# Antibody Contacts with the Chaperone NapD

The target was the gammaproteobacterial chaperone NapD: MPKNEVHISSLIVHCQPEQLQTVTAQISDIDGAEVYGDSPEGKLIVVLETATHGFITDTIDVINNLPHVLNTVMVYHQIEPEEIYTEHTELEPNTGNQQSQVEGEV

The starting antibody Fv, numbered sequentially along each chain, was: VH: EVQLVQSGAEVKKPGESLKISCKGSGYNSTYIFIAWVRQMPGKGLEWMGMIVLNFSFIRYSPSFQGQVTISADKSITTAYLQWSSLKASDTAMYYCAREGISDFLKPDYWGQGTLVTVSS VL: DIVMTQTPLSSPVTLGQPASISCRSSQSLLERRSLRRLSWLQQRPGQPPRLLIYKASRLYSGVPDRFSGSGAGTDFTLKISRVEAEDVGVYYCMQNIRSRMTFGGGTKVEIK

This is the structural model for those sequences.
């Protein structure tokens, strides 16, 4: 198994409701970010996949500095080994040695 | 422990309205995806759409857009599937399934199913 | 929309023998670098579906280790190393990328 790891985070991004479509497009252009849902109140569910915890913080800072973004809250964070596609696959159920449920604001 | 409890079986006539429910309990997260899945008699599983509880985000399968209404009552962690005018072809088993953001979007909990029979 | 194609449609198996079910997606299920949003479900006769495998290869809690999943990109496989009577039912692959769930057509496993 390589020593590489992947950080996977779920965020709630709150933006001005009238700018929802614009902010969605801007977040979708960020490498490693995907918009999974939105609401008319200007909230977005965003999933990040990054190489390190520091890249999570950097990406959240980028999102927070987007025009019309009001705040960003991380609601989930998990560290996983980077997957290597093999025939013997991953019946070993280790999702990483630093599994945490992070409920907090960024 | 997470549970999804669906409303009981329904026997209806064509043209009647119907609203069935899927009540969740045991959640540790406010952002839960609830999917509705149809299974016609002797057939496979068909995704109808989904709602994110506490978020007012709804997505429909193209095959079901305009045919049903998905809604939720956030205060009691309940999702709904609703028809304004049932057809005989709506006879099927309807399941709800959920996945939590914290569980990395795995569909680990399924309701027991609601059998809907629509016949003249 | 991502189309999921399963083969075979029916898999009659002698008790104690292996079974293998294939699932192909119309698009890669690798989200970013490491996320494979492929799950395997089992539906026993008269029961709701239940999760067996998630992320293509991870065994869900309480599922016997005779079940295994493999695959990457667009091609995925569910294997049962030794079929038992309780394994009779229909097996579905499914994906849920970007909150759009789609299912394979199902594979009926039965004892011959």

All structures and outcomes were computed, and none was measured.

## The heavy-chain and light-chain loops

The first design combined heavy-chain F57I/S102G with light-chain R32I/S34G. The old residues had touched, respectively, target Gly37 and Asp38, Tyr76, Gly32, and Glu49. It scored below the start, which was retained. No reliable pose emerged to explain why.

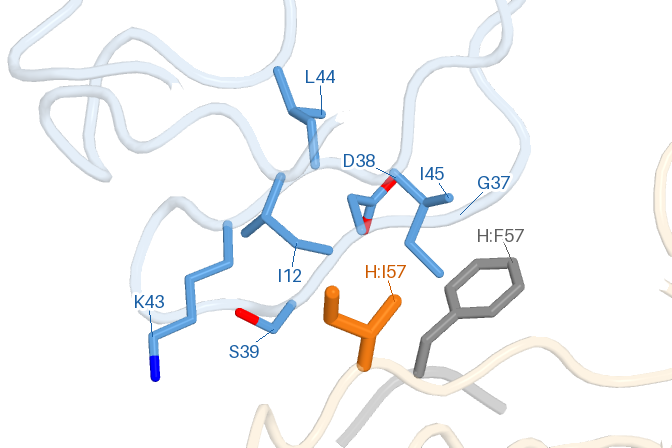
Heavy-chain F57I is shown near target Gly37 and Asp38, with the old side chain gray, the new one orange and target residues blue. Dashes in these pictures mark polar contacts in a single prediction; the text counts only contacts that most of the models share.

Heavy-chain F55E/S102G/L105F came next, with light-chain S99G. Heavy-chain Phe55 had rested on target Ile12, Ser39, Lys43 and Ile45, and Ser102 on target Tyr76; the other two residues had contacted target Tyr36. Predicted binding was stronger, and all four edits were carried forward. In a shifted pose, heavy-chain Glu55 formed a salt bridge with target Lys43, Phe105 covered target Tyr36 and Val47, and the unchanged Phe57 extended to target Ser39, Lys43 and Ile45. Charge pairing and broader packing may both have contributed.

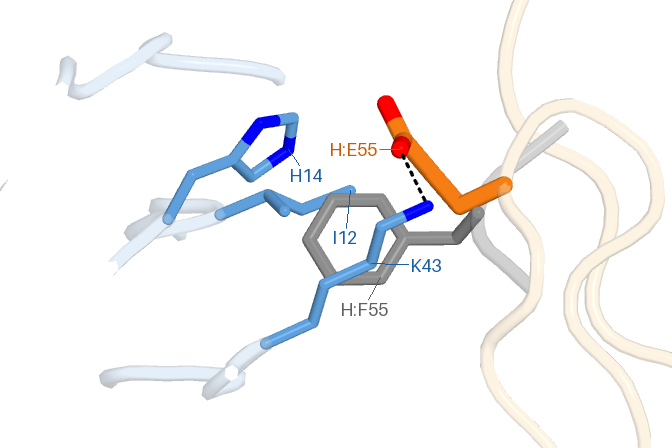
Heavy-chain F55E is shown with target Ile12, His14 and Lys43.

Heavy-chain Y31G and light-chain S34G removed a ring lying on target Ile12 and Val75 and a hydroxyl bonded to target Glu49. Predicted binding hardly changed, and neither edit was kept. Heavy-chain Gly31 made a backbone hydrogen bond with target Val75, while salt bridges formed and broke elsewhere, perhaps offsetting one another.

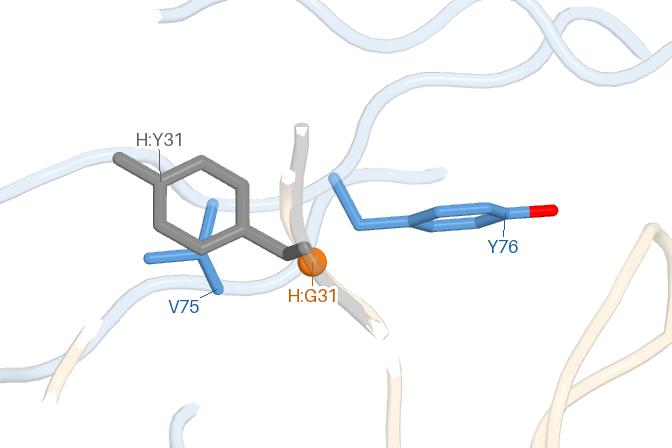
Heavy-chain Y31G appears beside target Val75 and Tyr76.

Heavy-chain N28Y/Y31Q/F57W/G102S altered residues touching target Glu105, Ile12 and Val75, the Gly37–Ile45 region and, faintly, Tyr76. The design scored level with the best design so far and was set aside. The first two positions largely lost contact, but heavy-chain Trp57 hydrogen-bonded to target Asp38 and Ser102 to target Tyr76, possibly in compensation.

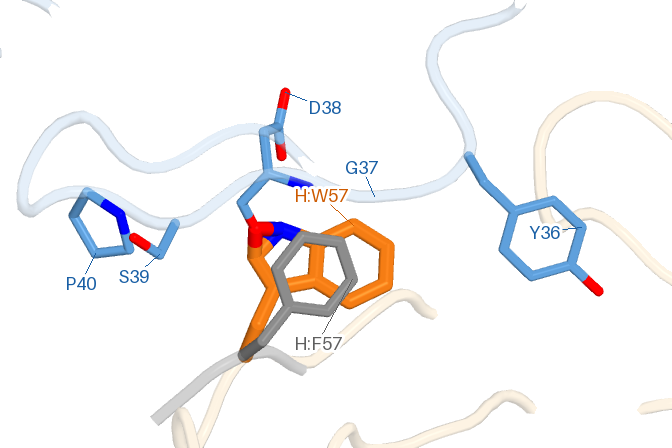
Heavy-chain F57W is drawn with target Tyr36 through Pro40.

Light-chain R58N replaced an arginine paired with target Glu80 and Glu83. The edit was computed to be neutral and was not adopted. The asparagine found no lasting partner, suggesting that those salt bridges had added little.

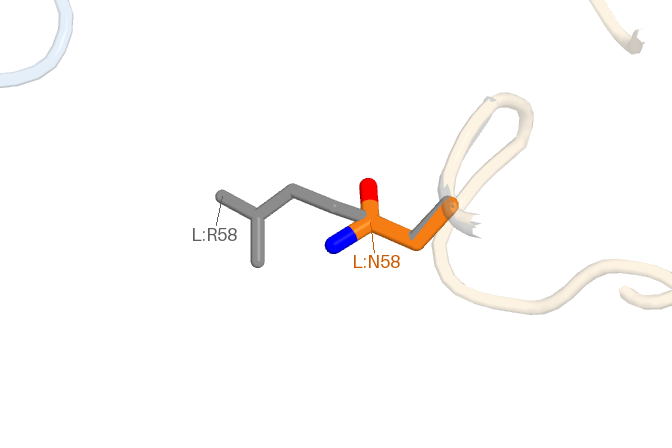
Light-chain R58N is shown with no target residue close enough to draw.

## Around the target's strands

Heavy-chain D103Y changed an aspartate that lay against target Tyr76, near the negative charge of target Glu80. It was predicted to stabilize the complex and was kept. The new ring settled on target Ile8 and Val47, and heavy-chain Phe105 reached target Ile45. The edit probably both relieved repulsion and covered hydrophobic strand surface.

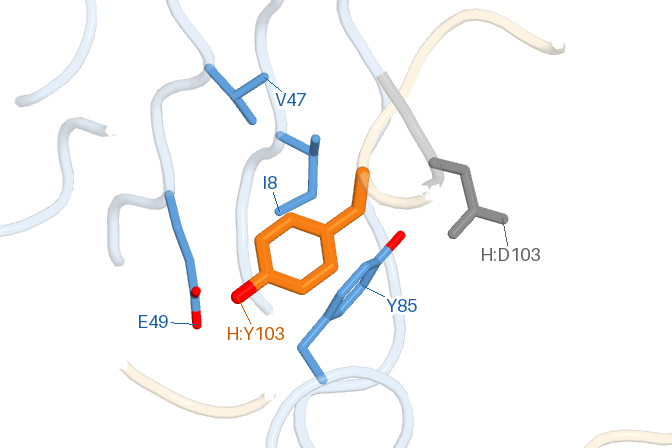
Heavy-chain D103Y appears with target Ile8, Val47, Glu49 and Tyr85.

Light-chain R98G removed a side chain that only grazed target Tyr36. Predicted binding was weaker, so the arginine stayed. The glycine was equally peripheral, leaving the result unexplained locally, although the pose moved and heavy-chain Phe105 lost target Ile45.

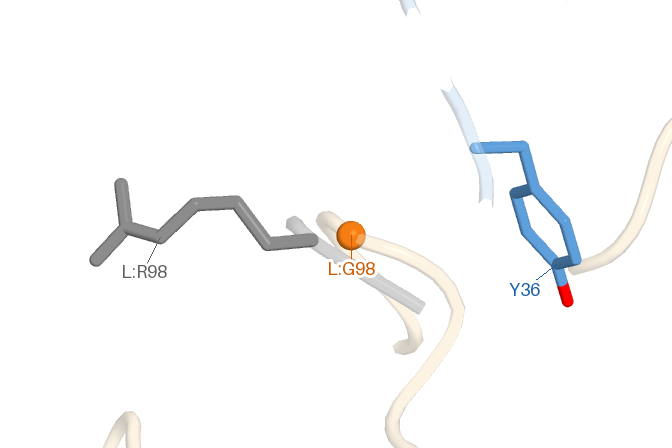
Light-chain R98G is shown beside target Tyr36.

Heavy-chain F57I was then combined with light-chain R32G/S34G/G99S. The phenylalanine had spanned target Gly37–Ser39 and Lys43–Ile45. Light-chain Arg32 had bonded to the target backbone at Ser28, Ile30 and Ala33, Ser34 had brushed target Tyr85, and Gly99 had shared a backbone hydrogen bond with target Tyr36. This design scored far below the best design so far and was dropped. The isoleucine preserved much of the packing, but the arginine's bonds vanished and heavy-chain Tyr103 and Phe105 lost strand contacts. No single edit could be blamed from this design alone.

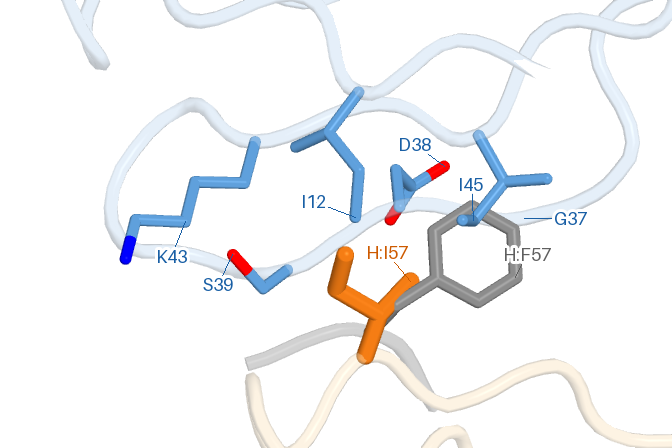
Heavy-chain F57I is drawn among target Ile12, Gly37–Ser39, Lys43 and Ile45.

Heavy-chain E55A/R59N/G102L/F105W changed the partner of target Lys43, an arginine bonded to the backbone of target Asp38, a glycine near target Ser10, and the ring on target Tyr36, Ile45 and Val47. The set was computed to be unfavorable and was discarded. None of the replacements made firm contact, not even the large tryptophan, so lost polar bonds and lost packing were both plausible causes.

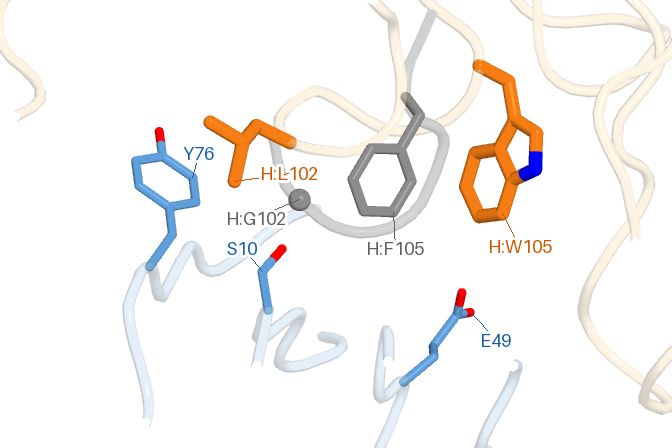
Heavy-chain F105W/G102L is shown with target Ser10, Glu49 and Tyr76.

## The target's Pro40 loop and neighbouring strands

Heavy-chain I58Y replaced a residue that scarcely reached target Ser39 and Pro40. It was predicted to improve binding and joined the best design so far. The tyrosine lay against target Pro40 and Glu41 and hydrogen-bonded to the latter, while its backbone bonded to target Ser39. Heavy-chain Ser56 also met target Glu41. The longer, polar-tipped side chain apparently engaged a loop that isoleucine had left mostly free.

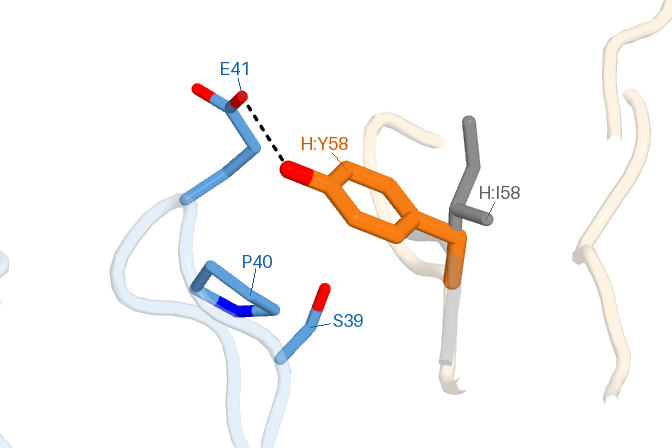
Heavy-chain I58Y appears beside target Ser39, Pro40 and Glu41.

Heavy-chain G102Y added a ring where glycine had made a backbone hydrogen bond to target Ser10. The edit was predicted to destabilize the complex and was rejected. Tyrosine leaned on target Tyr76 but gave up that bond, suggesting that bulk hindered the backbone's approach.

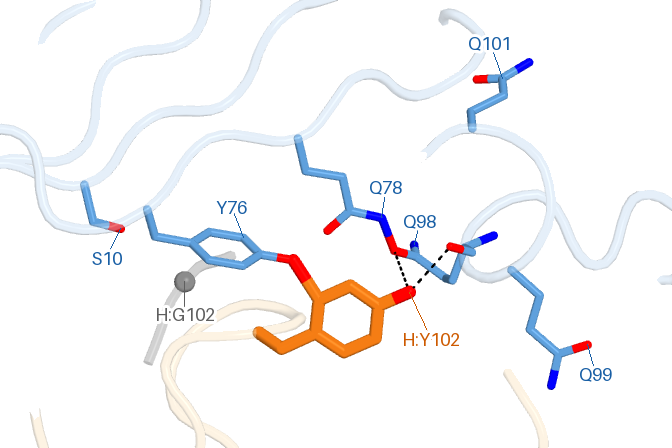
Heavy-chain G102Y is drawn near target Ser10, Tyr76 and Gln78.

Heavy-chain F57I was next made alone, replacing the ring across target Gly37–Ser39 and Lys43–Ile45. Predicted binding was far weaker, and phenylalanine remained. Isoleucine missed target Ser39 and Leu44, and neighbouring heavy-chain Tyr58 lost its bond to target Ser39 and its packing against Glu41. The flat ring thus seemed to position its whole loop in a way the branched side chain could not.

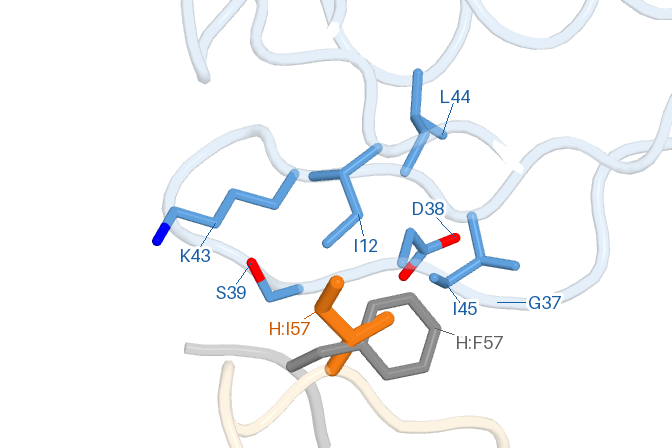
Heavy-chain F57I is shown with target Ile12, Gly37–Ser39 and Lys43–Ile45.

Heavy-chain Y58H/I101V shortened the residues facing target Ser39–Glu41 and Val75, respectively. The pair scored below the best design so far and was not kept. Valine retained target Val75 and added Tyr76, whereas histidine barely met the loop. The lost loop contacts were the likelier cause, though the edits were not separated.

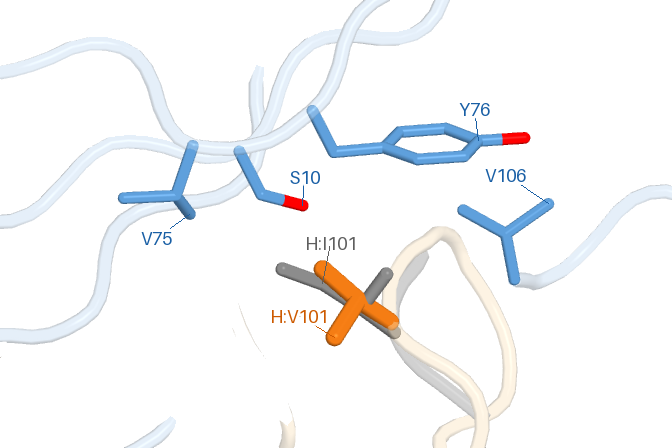
Heavy-chain I101V appears with target Ser10, Val75, Tyr76 and Val106.

Heavy-chain G102S and light-chain S34R changed residues hydrogen-bonded to target Ser10 and Glu49, respectively. Predicted binding was about the same, and the edits were left behind. The arginine made little contact, but the serine touched target Tyr76 and heavy-chain Ile101 took over the backbone bond to target Ser10. A small side chain therefore appeared tolerable at heavy-chain position 102.

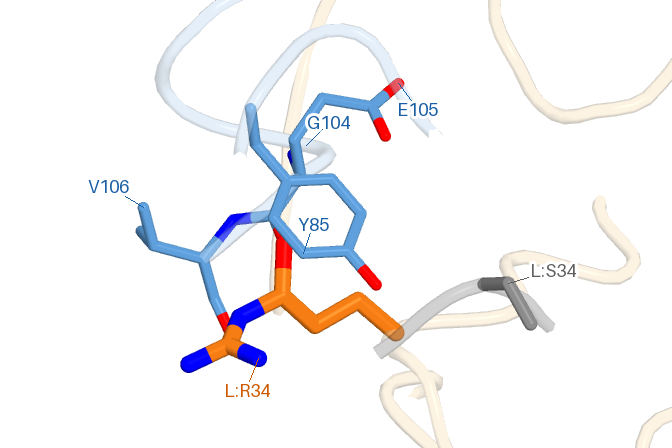
Light-chain S34R is drawn with target Tyr85 and Gly104–Val106.

Heavy-chain F57I was also paired with light-chain G99S, altering the ring on the target's Gly37–Ile45 region and the glycine bonded to the backbone of target Tyr36. The combination was computed to be strongly unfavorable and was dropped. The serine bonded to target Glu34 instead, and heavy-chain Tyr58 again lost contacts with target Ser39 and Glu41. Given its effect alone, F57I could have accounted for the decline.

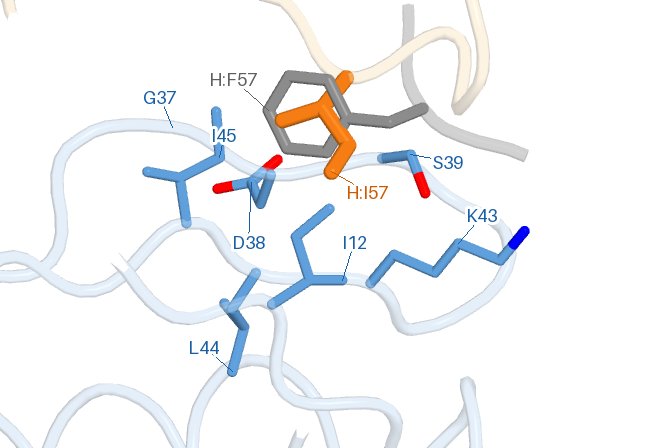
Heavy-chain F57I appears among target Ile12, Gly37–Ser39 and Lys43–Ile45.

Heavy-chain I101L and light-chain E31N replaced an isoleucine resting on target Val75 and a glutamate close to target Glu34. This design scored above the best design so far and succeeded it. The leucine lay against target Tyr76 and bonded through its backbone to target Ser10, in place of heavy-chain Gly102. Both the asparagine and heavy-chain Tyr103 hydrogen-bonded to target Glu34. Relief of charge repulsion was a plausible contributor, but could not be distinguished from the repacking.

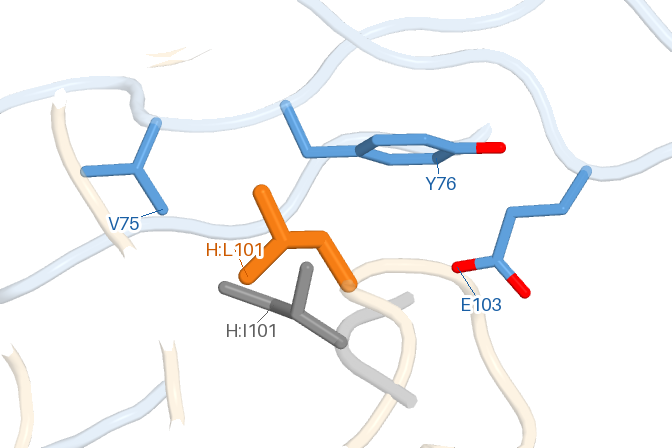
Heavy-chain I101L is shown with target Val75, Tyr76 and Glu103.

Heavy-chain F57S put a small polar residue in place of the ring spanning target Gly37–Ser39 and Lys43–Ile45. It was predicted to impair binding severely and was rejected. Serine reached only target Ile45, and heavy-chain Tyr58 and Arg59 lost their bonds to target Ser39 and Asp38, again implying that the ring supported its neighbours.

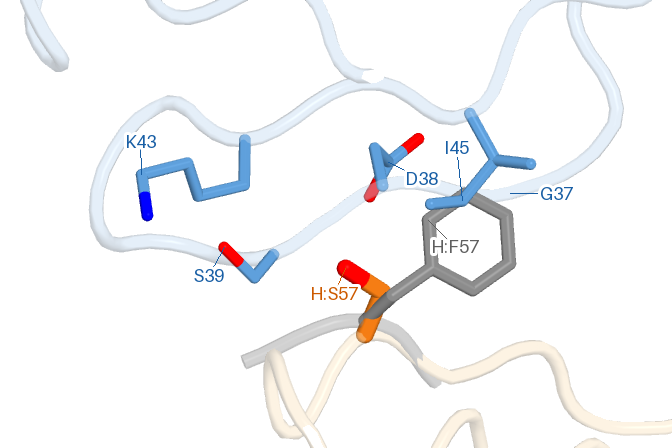
Heavy-chain F57S is drawn with target Gly37–Ser39, Lys43 and Ile45.

Heavy-chain F57Y/Y58I/F104W was combined with light-chain L59Q. The three aromatic residues had touched the target's Gly37–Ile45 region, Ser39–Glu41 and Tyr85, respectively, while the leucine had no stable contact. Predicted binding was weaker, and the edits were discarded. Heavy-chain Tyr57 preserved most of the packing, but Ile58 released the target loop and Trp104 left target Tyr85, losses that probably contributed.

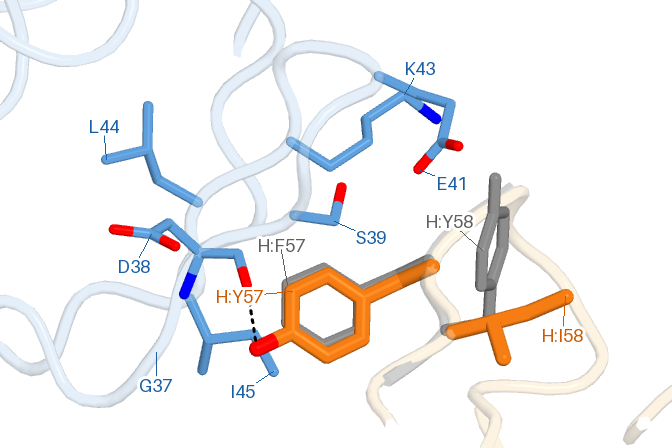
Heavy-chain F57Y/Y58I appears with target Gly37–Ser39, Glu41 and Lys43–Ile45.

## The interface as a whole

The overall best design carried heavy-chain F55E/I58Y/I101L/S102G/D103Y/L105F and light-chain E31N/S99G. It scored far above the start, and its interface was modelled with moderate confidence.

Its sequence was: VH: EVQLVQSGAEVKKPGESLKISCKGSGYNSTYIFIAWVRQMPGKGLEWMGMIVLNESFYRYSPSFQGQVTISADKSITTAYLQWSSLKASDTAMYYCAREGLGYFFKPDYWGQGTLVTVSS VL: DIVMTQTPLSSPVTLGQPASISCRSSQSLLNRRSLRRLSWLQQRPGQPPRLLIYKASRLYSGVPDRFSGSGAGTDFTLKISRVEAEDVGVYYCMQNIRGRMTFGGGTKVEIK

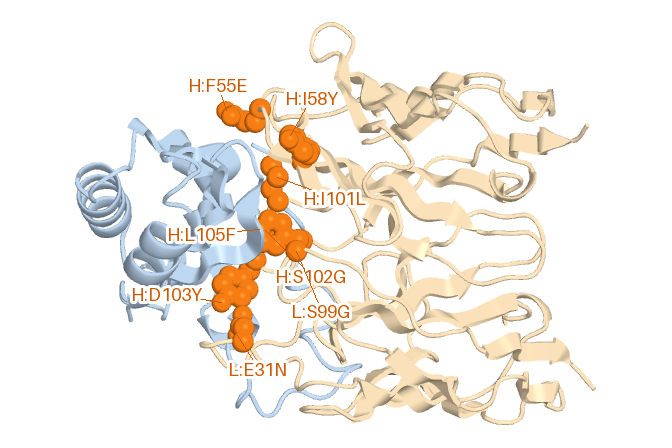
The final complex is shown with the target pale blue, the binder pale orange and side chains differing from the start as orange spheres.

The predictions favored aromatic side chains at three heavy-chain positions, each supported by a single edit: Phe57 across target Gly37–Ser39 and Lys43–Ile45, Tyr58 on target Pro40 and Glu41, and Tyr103 on target Ile8 and Val47. They also favored a small residue at heavy-chain position 102 and, for unclear reasons, arginine over glycine at light-chain position 98.

Other preferences rested on combined edits. In the heavy chain, these were Glu55 opposite target Lys43, Leu101 against target Tyr76, and Phe105 over target Tyr36, Ile45 and Val47. In the light chain, they were neutral Asn31 beside target Glu34 and Gly99 against the backbone of target Tyr36.

Above all, the predictions disfavored isoleucine or serine at heavy-chain position 57. They also argued against bulk at heavy-chain position 102, shorter side chains at heavy-chain position 58 and, more tentatively, acidic residues close to the target's glutamates.